A loop proline, flanked by a helix and a cluster of nonpolar side chains, marked the binding site on the target, an EthD domain-containing protein from Sphingomonadaceae.

Target sequence: MARYKLVAFSNAAEGRDDDFNTWYDQQHLPDVCAIPGFISAERFVCAGEGPHKYMAIYEIETDDFEGMLAEFAKRPGTDLMPISDALDFTTAQVGFWQPAKK

Starting minibinder, 78 residues: SIDHIKLVKEALEQLKEILKKFKDPKDRARVKEAIEIAENHLEFLRKKGYSPAKANYKAMFFGNPIGIIVKRLRKRLQ

Predicted structure:
Amino acid sequence: MARYKLVAFSNAAEGRDDDFNTWYDQQHLPDVCAIPGFISAERFVCAGEGPHKYMAIYEIETDDFEGMLAEFAKRPGTDLMPISDALDFTTAQVGFWQPAKK
Amino acid sequence: SIDHIKLVKEALEQLKEILKKFKDPKDRARVKEAIEIAENHLEFLRKKGYSPAKANYKAMFFGNPIGIIVKRLRKRLQ
């Protein structure tokens, strides 16, 4: 199996941090981790200064990276992965990463 | 702000071009799946009354993974 990480940087909508964290912890993390190939996740809060207050790292192991990517693209906004309006959609960034050496 | 409808349309055009070049049924099925995802996302972005902020977030989830799929499929072609 090949290893990947999904790194998601985000902010809460103005004044919505409690709703954002509740949704992220109780619904969003489990929903993303329900995608086949996702192993685990951990959330972080920015310890200094920067454009994002929140970060999530997901561990991925899969023999079908493209199939996993297709599921990741299909689910947001469906019953499988509801999206909260407590998320600041204008600053959110996501990216997939692989080991630098193969 | 990013023109997400334009990005999805560009991805859809590339996927349709790629589909014409693949012969293997498994490869063609993967390309057809990506086309369906792009078409559904385009319809979602055109829906009357949907929040532009939620549309931007969904397009970000779509744009990155579909872009990776397109790039990997194109690399398998000449």
């Amino acid at each position: 199996m090949a290893r990947y990480k999904l790194v998601a940087f985000s902010n809460a909508a103005e004044g919505r941090d409690d709703d954002f964290n509740t949704w992220y912890d109780q619904q969003h993390l489990p929903d993303v981790c329900a995608i086949p190939g996702f192993i685990s996740a951990e959330r972080f809060v920015c310890a200094g200064e920067g454009p994002h207050k929140y970060m999530a790292i997901y561990e991925i192991e899969t023999d079908d990276f493209e199939g996993m990517l297709a599921e990741f693209a299909k689910r947001p906004g469906t019953d499988l992965m509801p999206i909260s309006d407590a998320l600041d959609f204008t600053t959110a960034q996501v990216g997939f990463w692989q080991p630098a050496k193969k | 702000s990013i023109d997400h409808i334009k990005l999805v349309k560009e991805a859809l055009e590339q996927l349709k071009e790629i589909l014409k070049k693949f012969k293997d049924p498994k490869d063609r099925a993967r390309v057809k799946e990506a086309i369906e995802i792009a078409e559904n996302h385009l319809e979602f972005l055109r829906k009357k009354g949907y929040s532009p902020a939620k549309a931007n977030y969904k397009a970000m989830f779509f744009g990155n993974p579909i872009g990776i799929i397109v790039k990997r499929l194109r690399k398998r072609l000449q």

That proline was the target's P76. The binder's third helix ran past it, from target F89 to target E66, while its second helix met target D64, E66, A70 and K74. Each candidate introduced mutations into the working design, meaning the best binder so far. All structures and binding outcomes were computed predictions, not measurements.

## Candidate 1: F62V

F62V left the binder's predicted hold on the target far tighter, and became the working design. On helix 3, phenylalanine had only grazed target A73, whereas valine settled against it. The smaller side chain probably fitted better against the target helix, although binder K58 lost its backbone hydrogen bond to target P76.

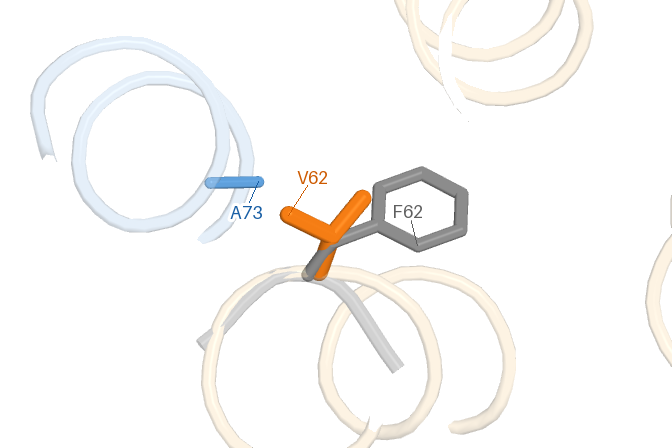
F62V beside target A73, with the old side chain gray, the new one orange and the target blue. Each close-up shows one of several predicted models, with close polar atoms joined by dashes; the text goes by what most predictions agree on, which may be fewer bonds.

## Candidate 2: E33Y

With E33Y, modelled association was strongly disfavored relative to the working design. The helix 2 glutamate had formed a salt bridge with target K74, despite lying near the like charge of target E71. Tyrosine touched both and hydrogen-bonded to E71, but apparently this could not offset the lost charge or added bulk.

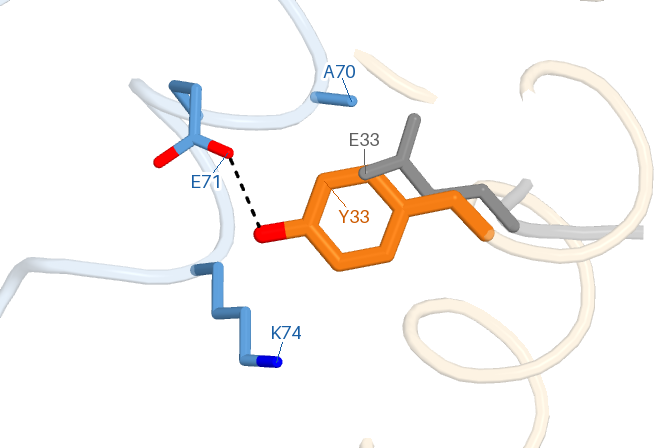
E33Y with target A70, E71 and K74.

## Candidate 3: N64V/R72Y

N64V/R72Y: essentially no change in predicted binding, so neither was kept. Binder position 64 stayed at the fringe of the target's strand. Tyrosine at 72 exchanged a salt bridge to target E66 and a hydrogen bond to target Y4 for a hydrogen bond to target Q98, perhaps an even trade.

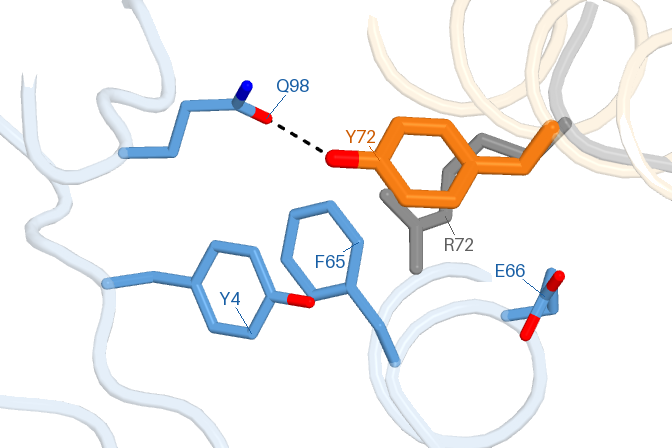
R72Y among target Y4, F65, E66 and Q98.

## Candidate 4: F22S/K58W

F22S/K58W tightened the computed hold, and both were carried forward. Binder loop position 22 made no lasting target contact either way. On helix 3, tryptophan replaced an unengaged lysine and rested on target P76. Aromatic rings suit proline's nonpolar face, but neither mutation was tested alone.

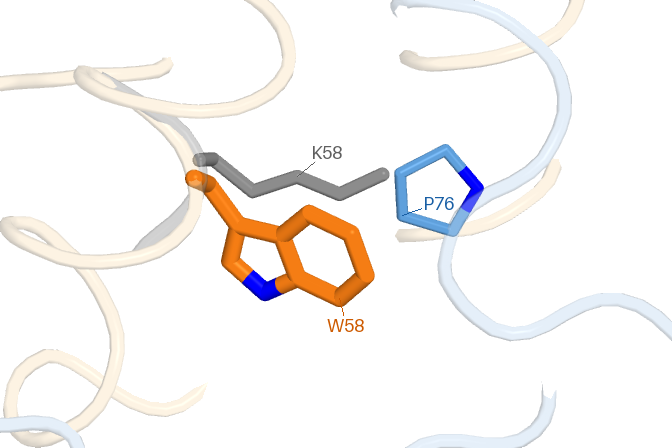
K58W beside target P76.

## Candidate 5: I37Y

For the binder carrying I37Y, predicted association was strongly disfavored. Isoleucine on helix 2 had covered target A70, A73 and K74. Tyrosine hydrogen-bonded to the A73 backbone but left A70, and binder R30 lost its salt bridge to target E66. The ring may have been too large to sit between the helices.

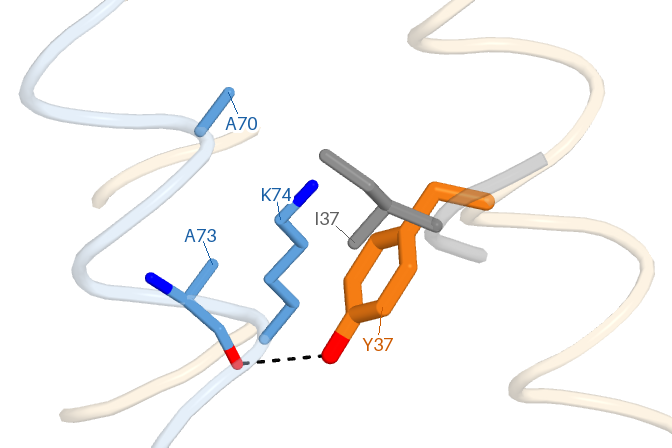
I37Y with target A70, A73 and K74.

## Candidate 6: V62E

V62E: a far worse binder in the prediction. Valine had by now been only brushing target A73; glutamate instead skimmed target V94, and binder K54 and N56 lost contacts with target F89. A charge in these nonpolar surroundings plausibly pushed the binder into another pose.

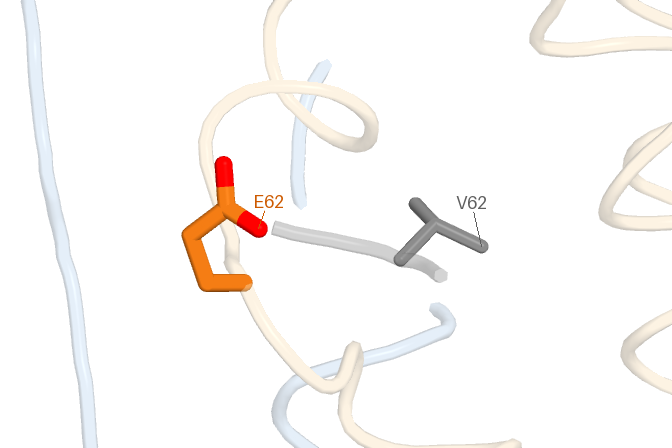
V62E, with the old binder laid onto the new pose and no target residue near enough to draw.

## Candidate 7: E33F

E33F left the expected hold far looser. Glutamate had lain against target A70, near E71, but the variant could not be placed reliably, so its contacts offered no explanation. Together with E33Y, it suggested that aromatic rings suited this position poorly.

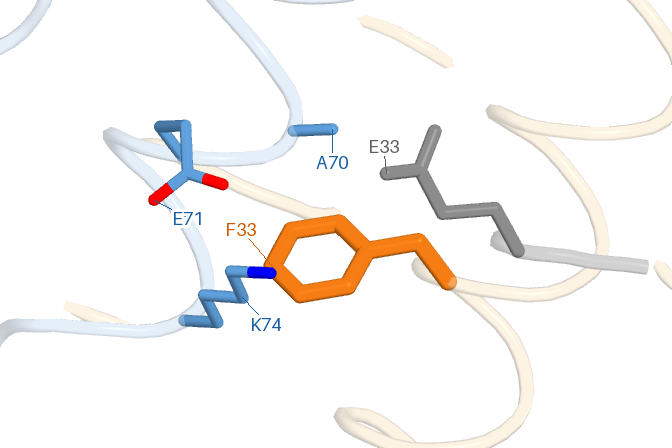
E33F laid onto the earlier design's pose, with target A70, E71 and K74.

## Candidate 8: R76L

With R76L, computed association was strongly disfavored. Arginine near the end of helix 3 had paired with target E66; leucine found no stable partner, and binder I69 also left E66. A greasy side chain may have been ill-suited near this acidic edge, though the contacts did not settle the cause.

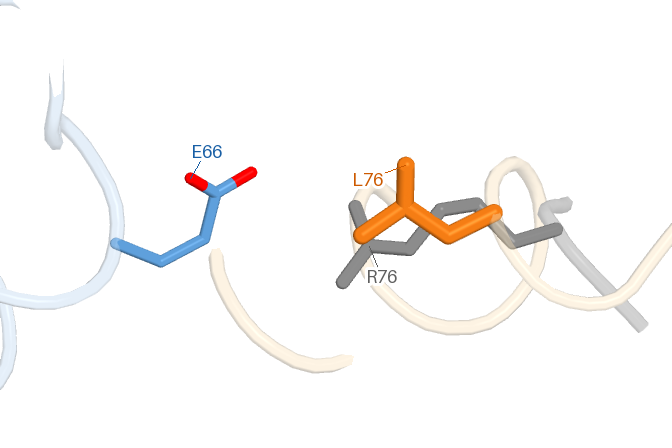
R76L near target E66.

## Candidate 9: F61V/N64V

F61V/N64V: a better predicted binder, and the next working design. Valine at 61 kept target P76 but gave up the ring's contacts with target F72 and V94. Valine at 64 nestled against target F96, which asparagine had hardly reached. That nonpolar match may have helped, but the credit belonged to the pair.

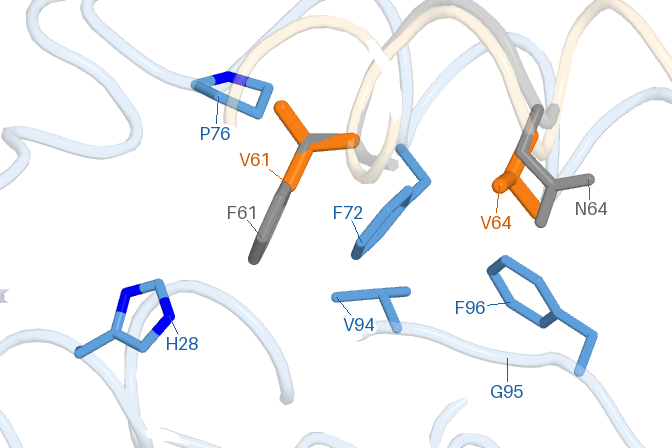
F61V/N64V with target F72, P76, V94 and F96.

## Candidate 10: W58L

W58L made the modelled hold tighter and was carried forward. Leucine kept tryptophan's contact with target P76 and added target I83. Binder K54 gained a hydrogen bond to the I83 backbone, while binder I37 and F44 reached target A73 and G77, respectively. Less bulk probably let both helices sit closer.

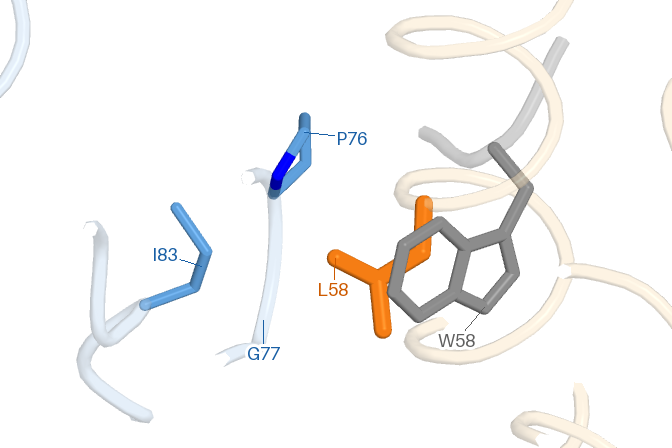
W58L with target P76, G77 and I83.

## Candidate 11: K54R

With K54R, predicted association was on par with the working design, which kept lysine. Arginine reproduced the hydrogen bond to target I83's backbone, the salt bridge to target D85 and the contact with target F89. Either long, positive side chain seemed adequate.

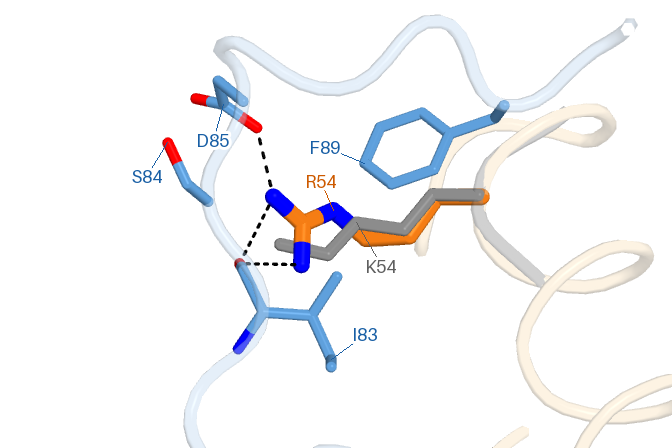
K54R with target I83, S84, D85 and F89.

## Candidate 12: F44M/M60Q

F44M/M60Q: no appreciable change in computed binding, and neither was retained. Methionine at 44 largely withdrew from target G77. At 60, methionine had lain along target A92, Q93 and V94; glutamine still touched V94 and hydrogen-bonded to the A92 and V94 backbone, possibly compensating for lost packing.

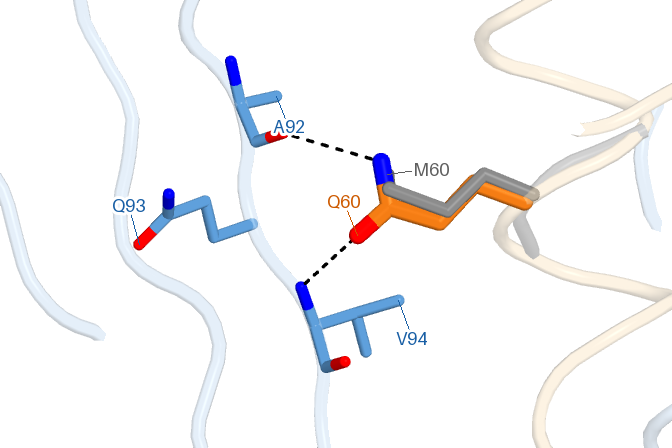
M60Q along target A92, Q93 and V94.

## Candidate 13: V61S

V61S left the predicted hold about as it was, and valine stayed. In the working design, valine now reached target F72 as well as P76; serine touched only P76. The F72 contact therefore appeared dispensable at this position.

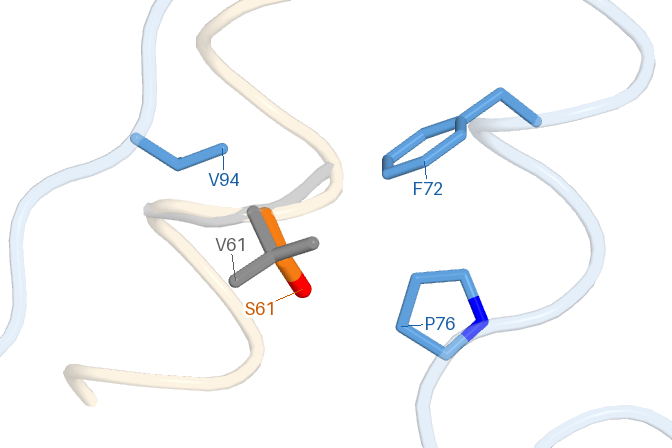
V61S with target F72, P76 and V94.

## Candidate 14: R76T

For R76T, modelled association matched that of the working design, which stood unchanged. Like leucine, threonine lost the salt bridge to target E66, and binder I69 again left that residue. The missing bridge alone therefore could not explain leucine's penalty; threonine's smaller, more polar side chain may have been easier to accommodate.

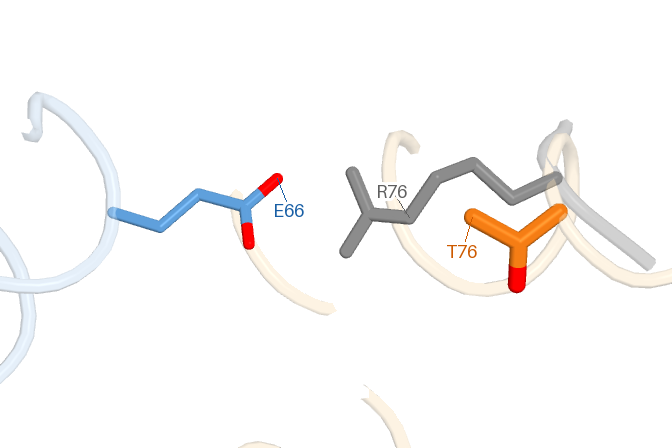
R76T near target E66.

## Candidate 15: K54L/V61Y

K54L/V61Y: a worse binder, as computed. Leucine kept target F89 but lost lysine's bonds to target I83 and D85. Tyrosine added target V94 and a hydrogen bond to target H28, while binder F44, V62 and P65 each lost packing. Lost polar anchoring, crowding by the ring, or both could have been responsible.

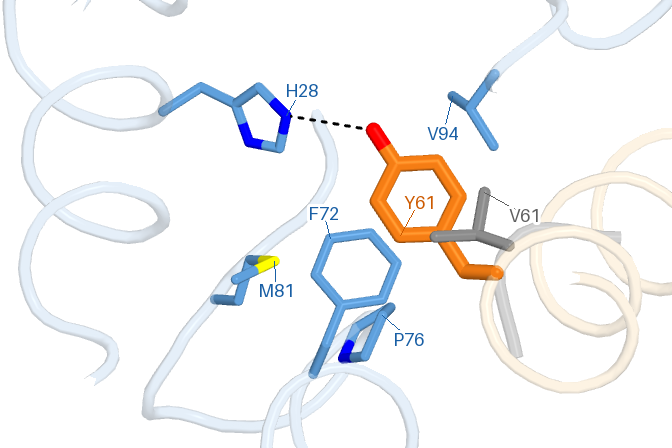
V61Y among target H28, F72, P76, M81 and V94.

## Candidate 16: L58M/R72S

L58M/R72S left the expected hold much the same and was not adopted. Methionine covered target P76 and I83 as leucine had. Serine lost arginine's salt bridge and scarcely reached target E66, suggesting that this charge pair was not essential.

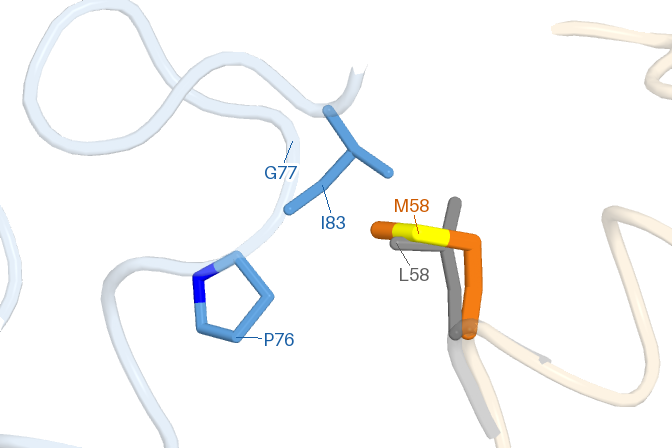
L58M with target P76, G77 and I83.

## Candidate 17: R30L/L58V

With R30L/L58V, predicted association was level with the working design, so neither was kept. Leucine at 30 still touched target E66 but lost the salt bridges to it and target D64. Valine at 58 retained target P76 but not I83. New contacts, from binder Y50 to target G77 and binder K54 to target I83, may have compensated.

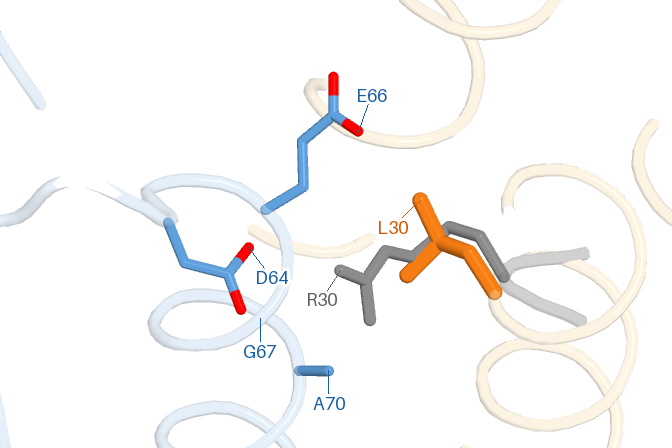
R30L with target D64, E66, G67 and A70.

## Candidate 18: I37L

I37L: no real change in modelled binding, and isoleucine stayed. Leucine held target A70 and K74 but released A73. Binder E33 also lost its salt bridge to target K74, hinting that bulk mattered more than lost charge in the aromatic mutations at 33.

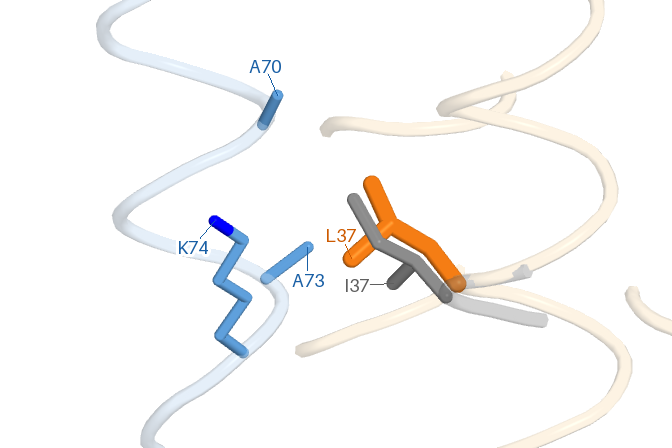
I37L with target A70, A73 and K74.

## Candidate 19: I37T

I37T left the computed hold roughly unchanged and was not carried forward. Threonine, branched like isoleucine but smaller and polar, kept target A73 and K74 while releasing A70. Modest size seemed to matter more here than strict hydrophobicity.

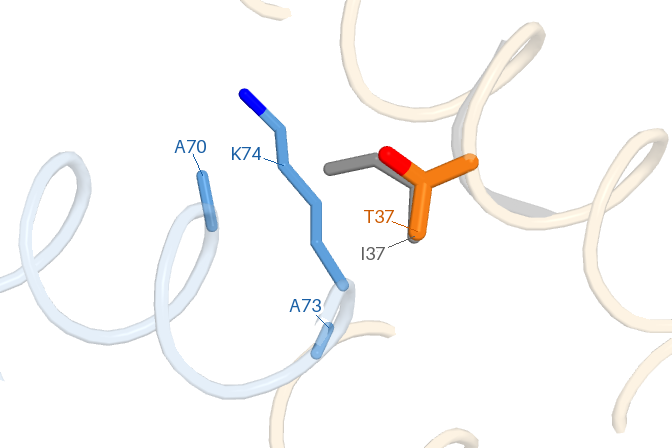
I37T with target A70, A73 and K74.

## The final design and the target's preferences

Candidate 10 was the best overall, differing from the start by F22S/K58L/F61V/F62V/N64V. It was predicted to bind far better than the starting design, with a confidently modelled interface.

Final sequence: SIDHIKLVKEALEQLKEILKKSKDPKDRARVKEAIEIAENHLEFLRKKGYSPAKANYLAMVVGVPIGIIVKRLRKRLQ

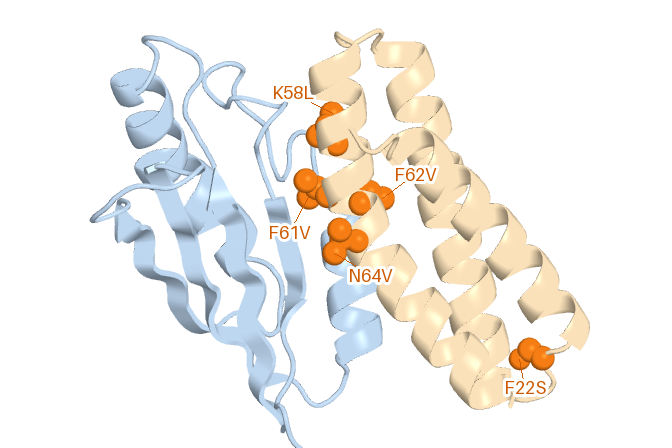
The final complex, with the target pale blue, the binder pale orange and side chains that differ from the start as orange spheres.

The predictions favored a compact, largely nonpolar face on binder helix 3. Valine suited position 62, against target A73 and P76, and an aliphatic side chain suited 58, beside target P76 and I83. A small residue at 61 worked alongside valine at 64, which met target F96. Binder Y57, P65, I68 and I69 supplied further nonpolar contacts but were never varied.

Around that face, the predictions supported lysine or arginine at binder position 54, facing target D85, and a modest side chain at 37. Glutamine at 60 and loss of the arginine at 30 or 72 were tolerated within paired mutations, as was threonine alone at 76. They argued against aromatic rings at binder positions 33, 37 and 62, glutamate at 62, leucine at 76, and the K54L/V61Y combination.